User: The target, 3-oxoacyl-ACP reductase from Rhodobacterales, has this sequence: MQRVLVTAGASGIGYALAEAFYAEGYKVWIIDVSENDLKKCPKNWEQTKLDVSDENAMGDLFSTINNKWGGLDVLCANAGTAGATELIEDQDL

The starting minibinder is: SEVSSALYLKGYTLYIGFSNGKYSFLISAKNAKDAKPKSEEISEEELAEYSEFKSVRLSKKKRTLTFTFQNEDGEEKSLTIQFPQ

In silico complex, binder last:
Amino acid sequence: MQRVLVTAGASGIGYALAEAFYAEGYKVWIIDVSENDLKKCPKNWEQTKLDVSDENAMGDLFSTINNKWGGLDVLCANAGTAGATELIEDQDL
Amino acid sequence: SEVSSALYLKGYTLYIGFSNGKYSFLISAKNAKDAKPKSEEISEEELAEYSEFKSVRLSKKKRTLTFTFQNEDGEEKSLTIQFPQ
Repeated sequence: MQRVLVTAGASGIGYALAEAFYAEGYKVWIIDVSENDLKKCPKNWEQTKLDVSDENAMGDLFSTINNKWGGLDVLCANAGTAGATELIEDQDL
Repeated sequence: SEVSSALYLKGYTLYIGFSNGKYSFLISAKNAKDAKPKSEEISEEELAEYSEFKSVRLSKKKRTLTFTFQNEDGEEKSLTIQFPQ
């Protein structure tokens, strides 16, 4: 089963991407800063309240993903900072 | 209100920018000679008219993402981005 992480995945284009991958049989993990938006997302998605600009929290998240899922197949980096993008690009996909 | 997104698929990255109600798409192929996946891009004129994001669909079989936008009259235009082998 393929594994996708979607940042800013609880609303907007991030949510639409998460839905699109889920519809194609992916396991879905979303992160977002908005607890209210996360609560509205499908409960069978993995969800983490997280700000992608927090490098330590992102590192902990990737460790958790490796422990639970063994890694990722796809990363949708929808949070729009160059620093967050660089941190995510350093992951082995 | 600028937002940038990156999709990491094996061998390439899709960047999606949104600024001032306009979307932009950039596909970077790792280790490819400036090659990009074959895709239809919405022109800047069409994107200005079709500015409301509607939906996205993934086809694993076709290796495509299809983004749909609409104008104020509810007419739709789609952009399909194909990922290379």

Where do they meet?

Reply: All structures and binding outcomes here are computed predictions, not measurements. The binder's first strand pairs with the target backbone at Leu75, Ala77 and Gly80. Its fourth strand lays Phe53, Val56 and Leu58 against a target helix bearing Ile13, Ala16, Leu17, Ala20, Phe21 and Glu24. Each binder mutant is compared with the parent sequence, the best design so far.

User: Will S5L/Y8F/F53K let the binder engage the target more strongly?

Reply: No, less strongly, the prediction says, so the parent sequence stays. In the parent, Ser5 hydrogen-bonds to target Asn78, Tyr8 lies against target Leu75 and Ile88, and Phe53 covers target Ile13 and Ala16. The mutant removes two hydroxyls and swaps a ring for a charge, but it cannot be placed reliably, leaving its contacts unknown.

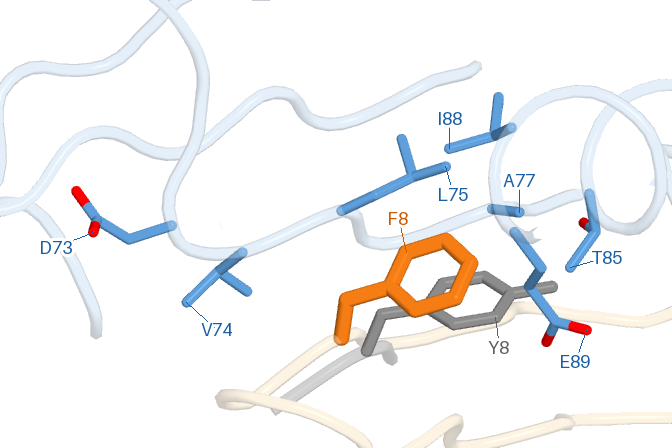
Y8F near target Leu75, Ile88 and Glu89, with the old side chain gray, the new one orange and target residues blue. In every panel, a dashed line is a polar contact in that particular model; some don't hold up in repeat predictions, and the text doesn't count them.

User: Is binding lower or higher after L9F/I42V/L58F?

Reply: Higher, as predicted by the modelling, and this becomes the parent sequence. Phe9 keeps leucine's contact with target Val74, and Phe58 still meets target Ala20, Phe21, Glu24 and Tyr26. Binder loop position 42 makes no lasting contact. The larger rings may cover these mostly nonpolar surfaces better, though no mutation is isolated.

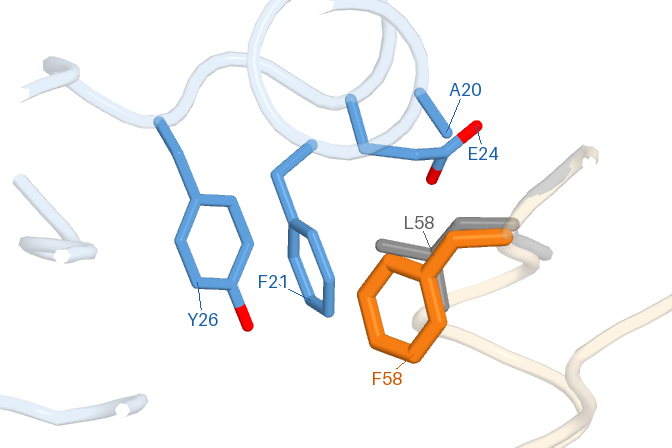
L58F beside target Ala20, Phe21, Glu24 and Tyr26.

User: Is the A6E/L7I/E40S mutant worse at binding than the parent sequence?

Reply: No, it's predicted to be better, and all three mutations carry forward. Ile7 keeps target Cys76 and trades target Phe21 for Leu17, while binder Leu65 picks up that phenylalanine. Glu6 retains the backbone bond to target Ala77, and binder position 40 stays off the interface. Better hydrophobic packing may outweigh binder Tyr15's lost hydrogen bond to target Glu89.

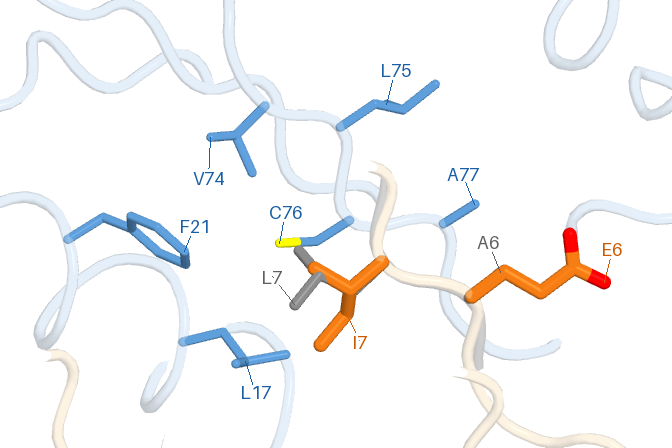
L7I and A6E near target Leu17, Phe21, Cys76 and Ala77.

User: Does K10V make this a better binder?

Reply: No, a far worse one in the prediction, so it is dropped. Binder Lys10, in a loop, only grazes target Gln2 and Asp73, and valine has no stable contact. That hardly explains the loss; perhaps a beta-branched side chain suits this loop poorly.

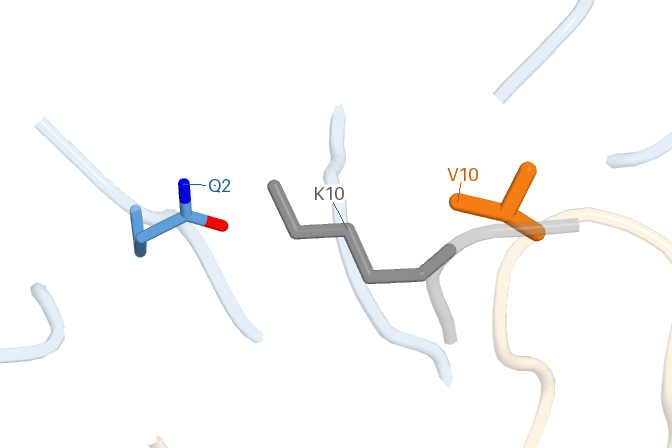
K10V near target Gln2.

User: Will S4E/Y8D/F58I let the binder engage the target more strongly?

Reply: No, far less strongly as modelled, and the parent sequence stands. The binder sits differently, with Glu4 and Asp8 losing the backbone bonds to target Ala79 and Leu75, and Ile58 missing target Tyr26. Charged aspartate plausibly fits badly where tyrosine covers target Leu75, Ile88 and Leu93, though any of the mutations may contribute.

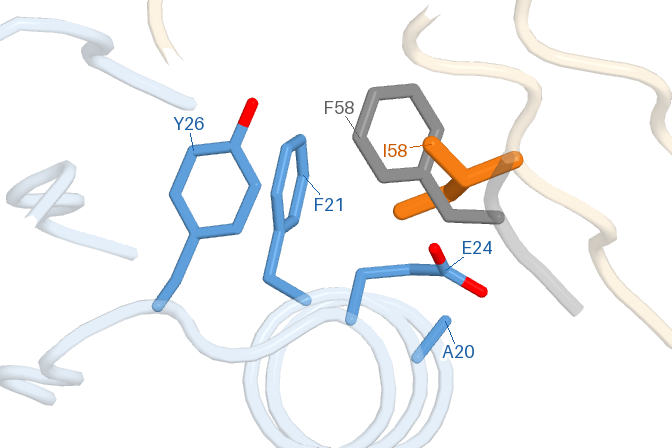
F58I with target Ala20, Phe21, Glu24 and Tyr26.

User: Is binding lower or higher after K38V?

Reply: Predicted binding is higher, so K38V joins the parent sequence. Neither residue at this binder loop position touches the target consistently. Binder Lys10 gains a hydrogen bond to target Gln2, but the contacts offer no direct explanation.

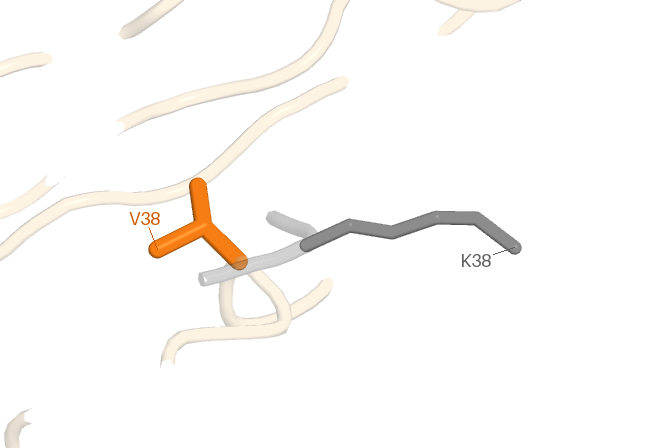
K38V, with the old binder laid onto the new pose and no target residue close enough to draw.

User: Is the Y8F/F58Y/L65M mutant worse at binding than the parent sequence?

Reply: Yes, it's computed to be worse, and is set aside. Phe8 loses target Leu93, Tyr58 loses target Ala20, and binder Lys10 releases target Gln2, although Met65 makes fuller contact with target Leu17 and Phe21. The added hydroxyl at binder position 58 may disturb packing against the helix, but its effect isn't separated out.

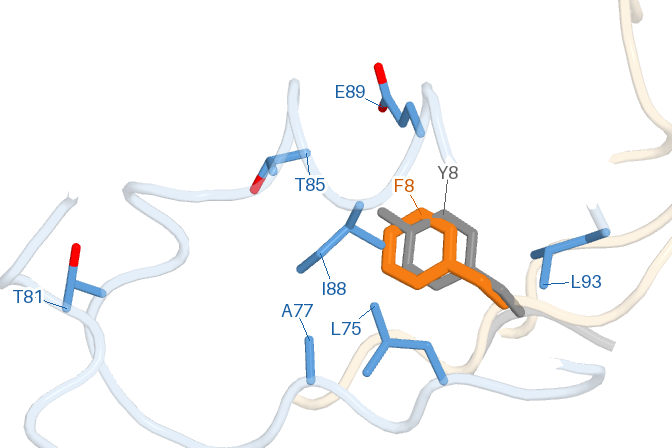
Y8F near target Leu75, Ile88 and Leu93.

User: Does S4T/S5T/F58I make this a better binder?

Reply: No, it's predicted to be a much worse one, and isn't kept. Thr4 makes a backbone bond to target Ala79, and Thr5 preserves the hydrogen bond to target Asn78. Ile58 reaches target Ala20 and Phe21 but loses Glu24 and Tyr26, making the missing ring a likely contributor. Contacts with target Leu93 and Gln2 also disappear.

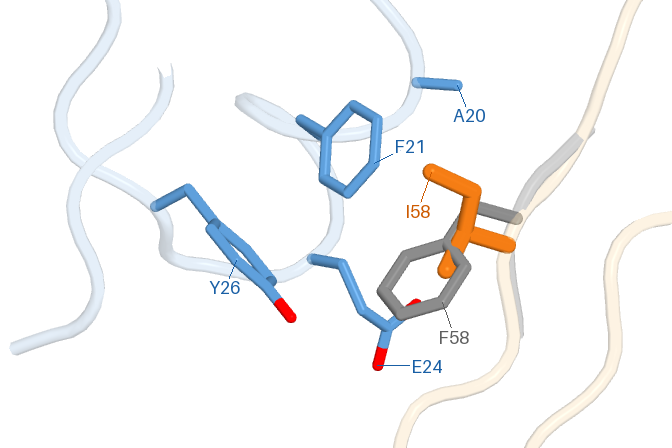
F58I beside target Ala20, Phe21, Glu24 and Tyr26.

User: Will Y8N/F9L/F53E let the binder engage the target more strongly?

Reply: No, far less strongly by prediction, so the parent sequence remains. The binder adopts another arrangement: Asn8 pairs with target Leu72 instead of Leu75, Leu9 lies along target Leu72 to Val74, and Glu53 leaves target Ile13 and Ala16. Replacing three rings, two with polar groups, probably removes hydrophobic anchoring.

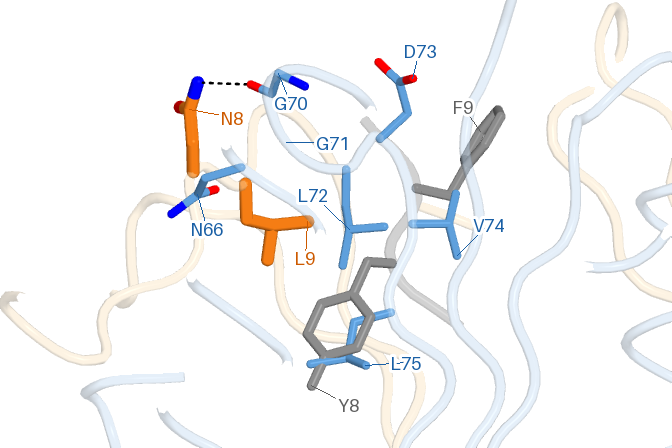
Y8N and F9L near target Asn66, Leu72 and Val74, with the old binder laid onto the new pose.

User: Is binding lower or higher after I7V/Y8F/K10Y?

Reply: Lower in the prediction, and none of these carries forward. The shorter Val7 keeps target Cys76 but loses Leu17, while Tyr10 lacks lysine's hydrogen bond to target Gln2. Phe8 retains tyrosine's contacts, which points tentatively to the other two mutations.

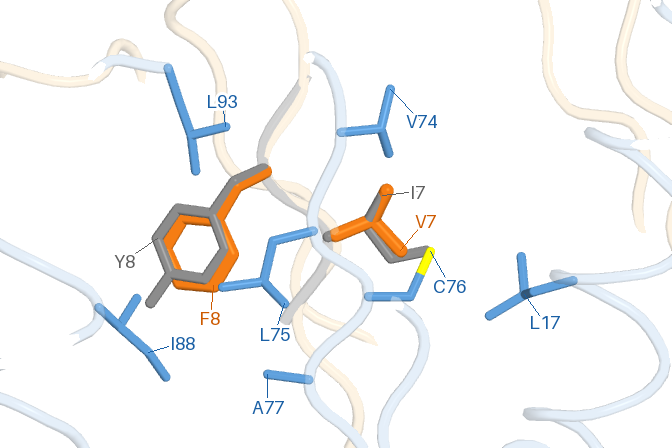
Y8F and I7V near target Leu17, Leu75, Cys76 and Ile88.

User: Is the I7H/G11S/F67E mutant worse at binding than the parent sequence?

Reply: Yes, it's expected to be far worse, and is discarded. No dependable placement emerges. In the parent, Ile7 meets target Leu17 and Cys76, Phe67 meets target Ile13, and Gly11 skims target Leu93. Polar replacements for the two hydrophobic residues could upset either the interface or the binder's fold.

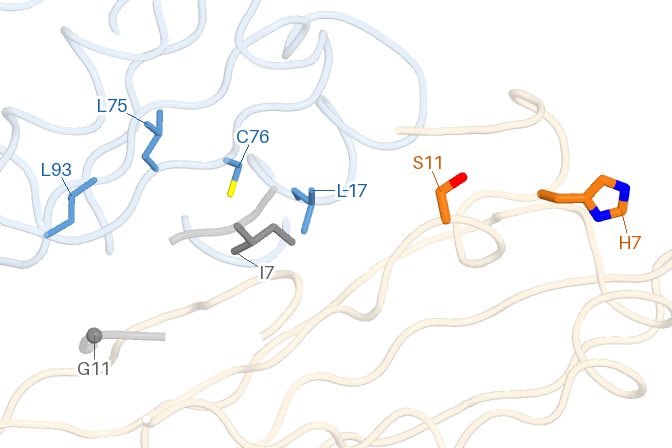
I7H and G11S laid onto the earlier design's pose, near target Leu17, Leu75, Cys76 and Leu93.

User: Does S4L/L26W/L79I make this a better binder?

Reply: Yes, the prediction says it does, making it the new parent sequence. Where Ser4 only brushes the target, Leu4 forms a backbone bond to target Ala79, perhaps securing that end of the paired strands. Binder positions 26 and 79, in the third and sixth strands, have no lasting target contact before or after, but could act through the fold.

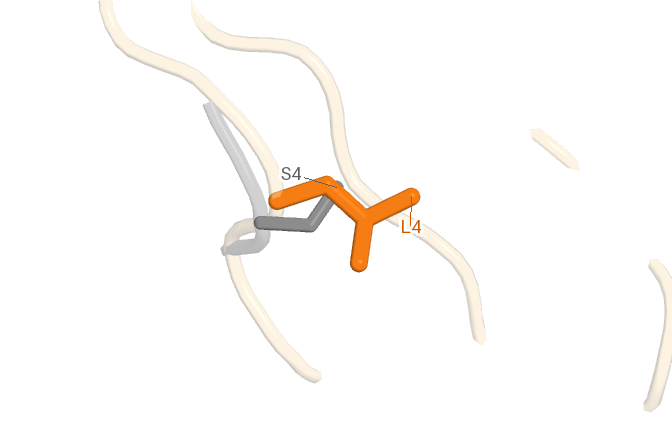
S4L, with no target residue close enough to draw.

User: Will V3A/F53E/F58L let the binder engage the target more strongly?

Reply: No, much less strongly as computed, so it is rejected. Ala3 loses a faint contact with target Ala79, as binder Leu4 loses its backbone bond there. Glu53 keeps target Ile13 but loses Ala16, while Leu58 retains phenylalanine's partners. A charge against the nonpolar helix face and a smaller side chain at binder position 58 may both hurt.

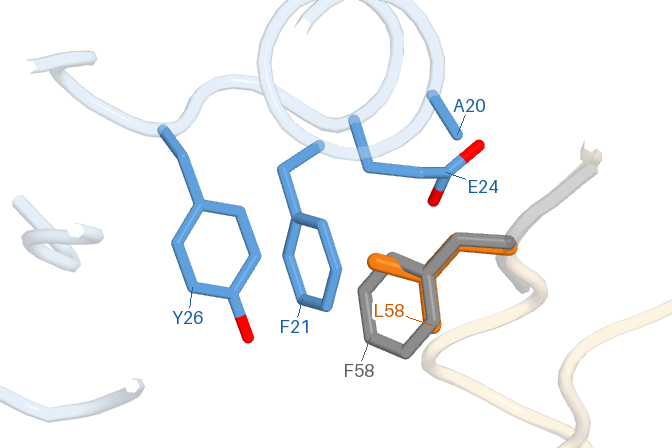
F58L with target Ala20, Phe21, Glu24 and Tyr26.

User: Is binding lower or higher after F53D/K60E/L65K?

Reply: Modelled binding is far lower, leaving the parent sequence unchanged. The binder shifts, with Asp53 losing target Ile13 and Ala16, Glu60 losing target Glu24 and Tyr26, and Lys65 losing target Phe21. Charges probably suit the two hydrophobic sites poorly, and target Glu24 may repel binder Glu60.

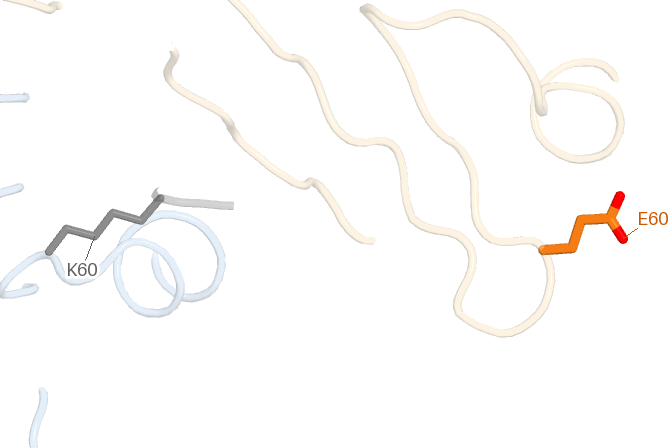
K60E, with the old binder laid onto the new pose and no target residue near enough to draw.

User: Is the Y8F/K10M/F53V mutant worse at binding than the parent sequence?

Reply: Yes, worse by prediction, so it isn't adopted. Phe8 keeps the same partners, Met10 loses the hydrogen bond to target Gln2, and Val53 touches target Ile13 but no longer Ala16. Valine may be too small to replace the ring, though K10M could also matter.

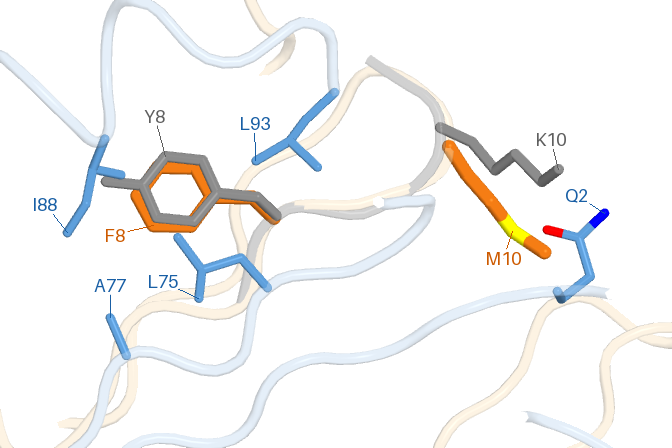
Y8F and K10M near target Gln2, Leu75, Ile88 and Leu93.

User: Does Y8F alone make this a better binder?

Reply: No, predicted binding is about the same, and Tyr8 stays. Phenylalanine keeps the backbone bond to target Leu75 and the packing against target Leu75, Ile88 and Leu93. The hydroxyl appears dispensable, suggesting that earlier losses involving Y8F owe more to the accompanying mutations.

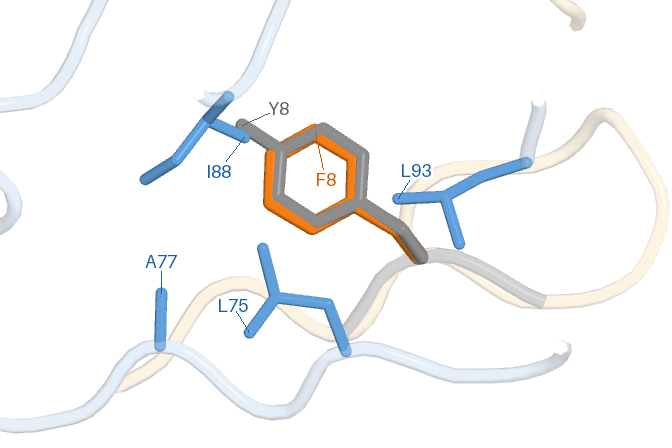
Y8F beside target Leu75, Ala77, Ile88 and Leu93.

User: Will V3I/K10A/K60R let the binder engage the target more strongly?

Reply: No, about as strongly in the prediction, so the parent sequence is retained. Ile3 has no persistent contact, and Ala10 loses the hydrogen bond to target Gln2. Arg60 keeps target Glu24 and exchanges target Tyr26 for Gln2. Binder Lys10's bond therefore seems inessential, unless the arginine compensates.

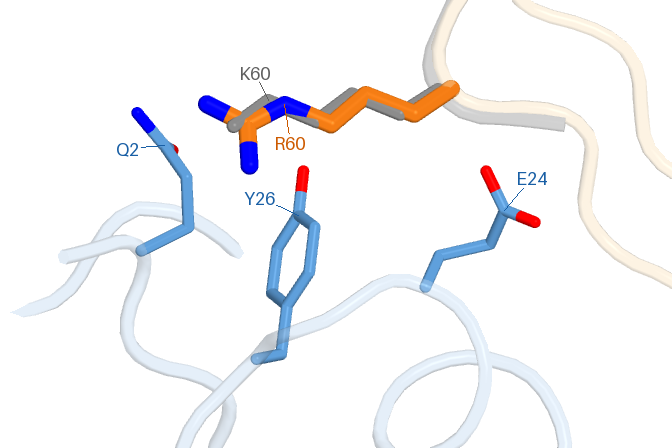
K60R near target Gln2, Glu24 and Tyr26.

User: Which design is best overall?

Reply: It carries S4L/A6E/L7I/L9F/L26W/K38V/E40S/I42V/L58F/L79I, has a confidently modelled interface, and is predicted to bind far better than the start. Its sequence is: SEVLSEIYFKGYTLYIGFSNGKYSFWISAKNAKDAKPVSSEVSEEELAEYSEFKSVRFSKKKRTLTFTFQNEDGEEKSITIQFPQ

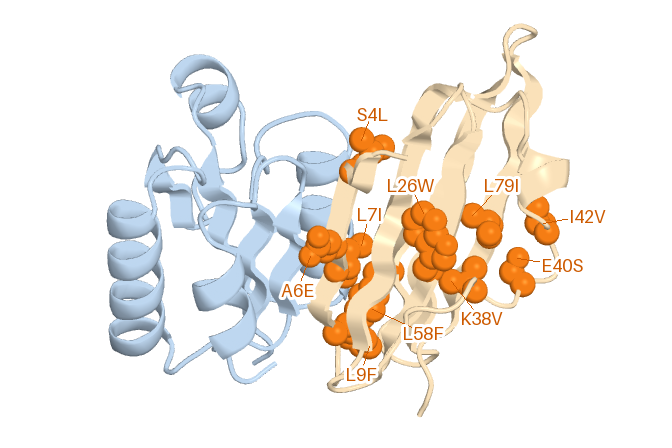
The whole final complex, target pale blue and binder pale orange, with side chains that differ from the start as orange spheres.

User: What does this target want from a binder?

Reply: The predictions favor a first strand paired with the target backbone at Leu75, Ala77 and Ala79, through binder positions 8, 6 and 4. Along it, they favor Ser5 bonding to target Asn78, hydrophobic Ile7 reaching target Leu17 and Cys76, Phe9 on target Val74, and tyrosine or phenylalanine at position 8 covering target Leu75, Ile88 and Leu93.

Against the helix, they favor large nonpolar side chains: binder Phe53 on target Ile13 and Ala16, and binder Phe58 across target Ala20, Phe21, Glu24 and Tyr26, supported by binder Val56, Leu65 and Phe67. Lysine or arginine suits binder position 60 beside target Glu24, and valine is preferred over lysine at position 38, outside the interface.

They disfavor valine at binder position 10, and charged or smaller residues at the hydrophobic anchors. Most of these preferences come from combined mutations, so the overall pattern is firmer than any single assignment.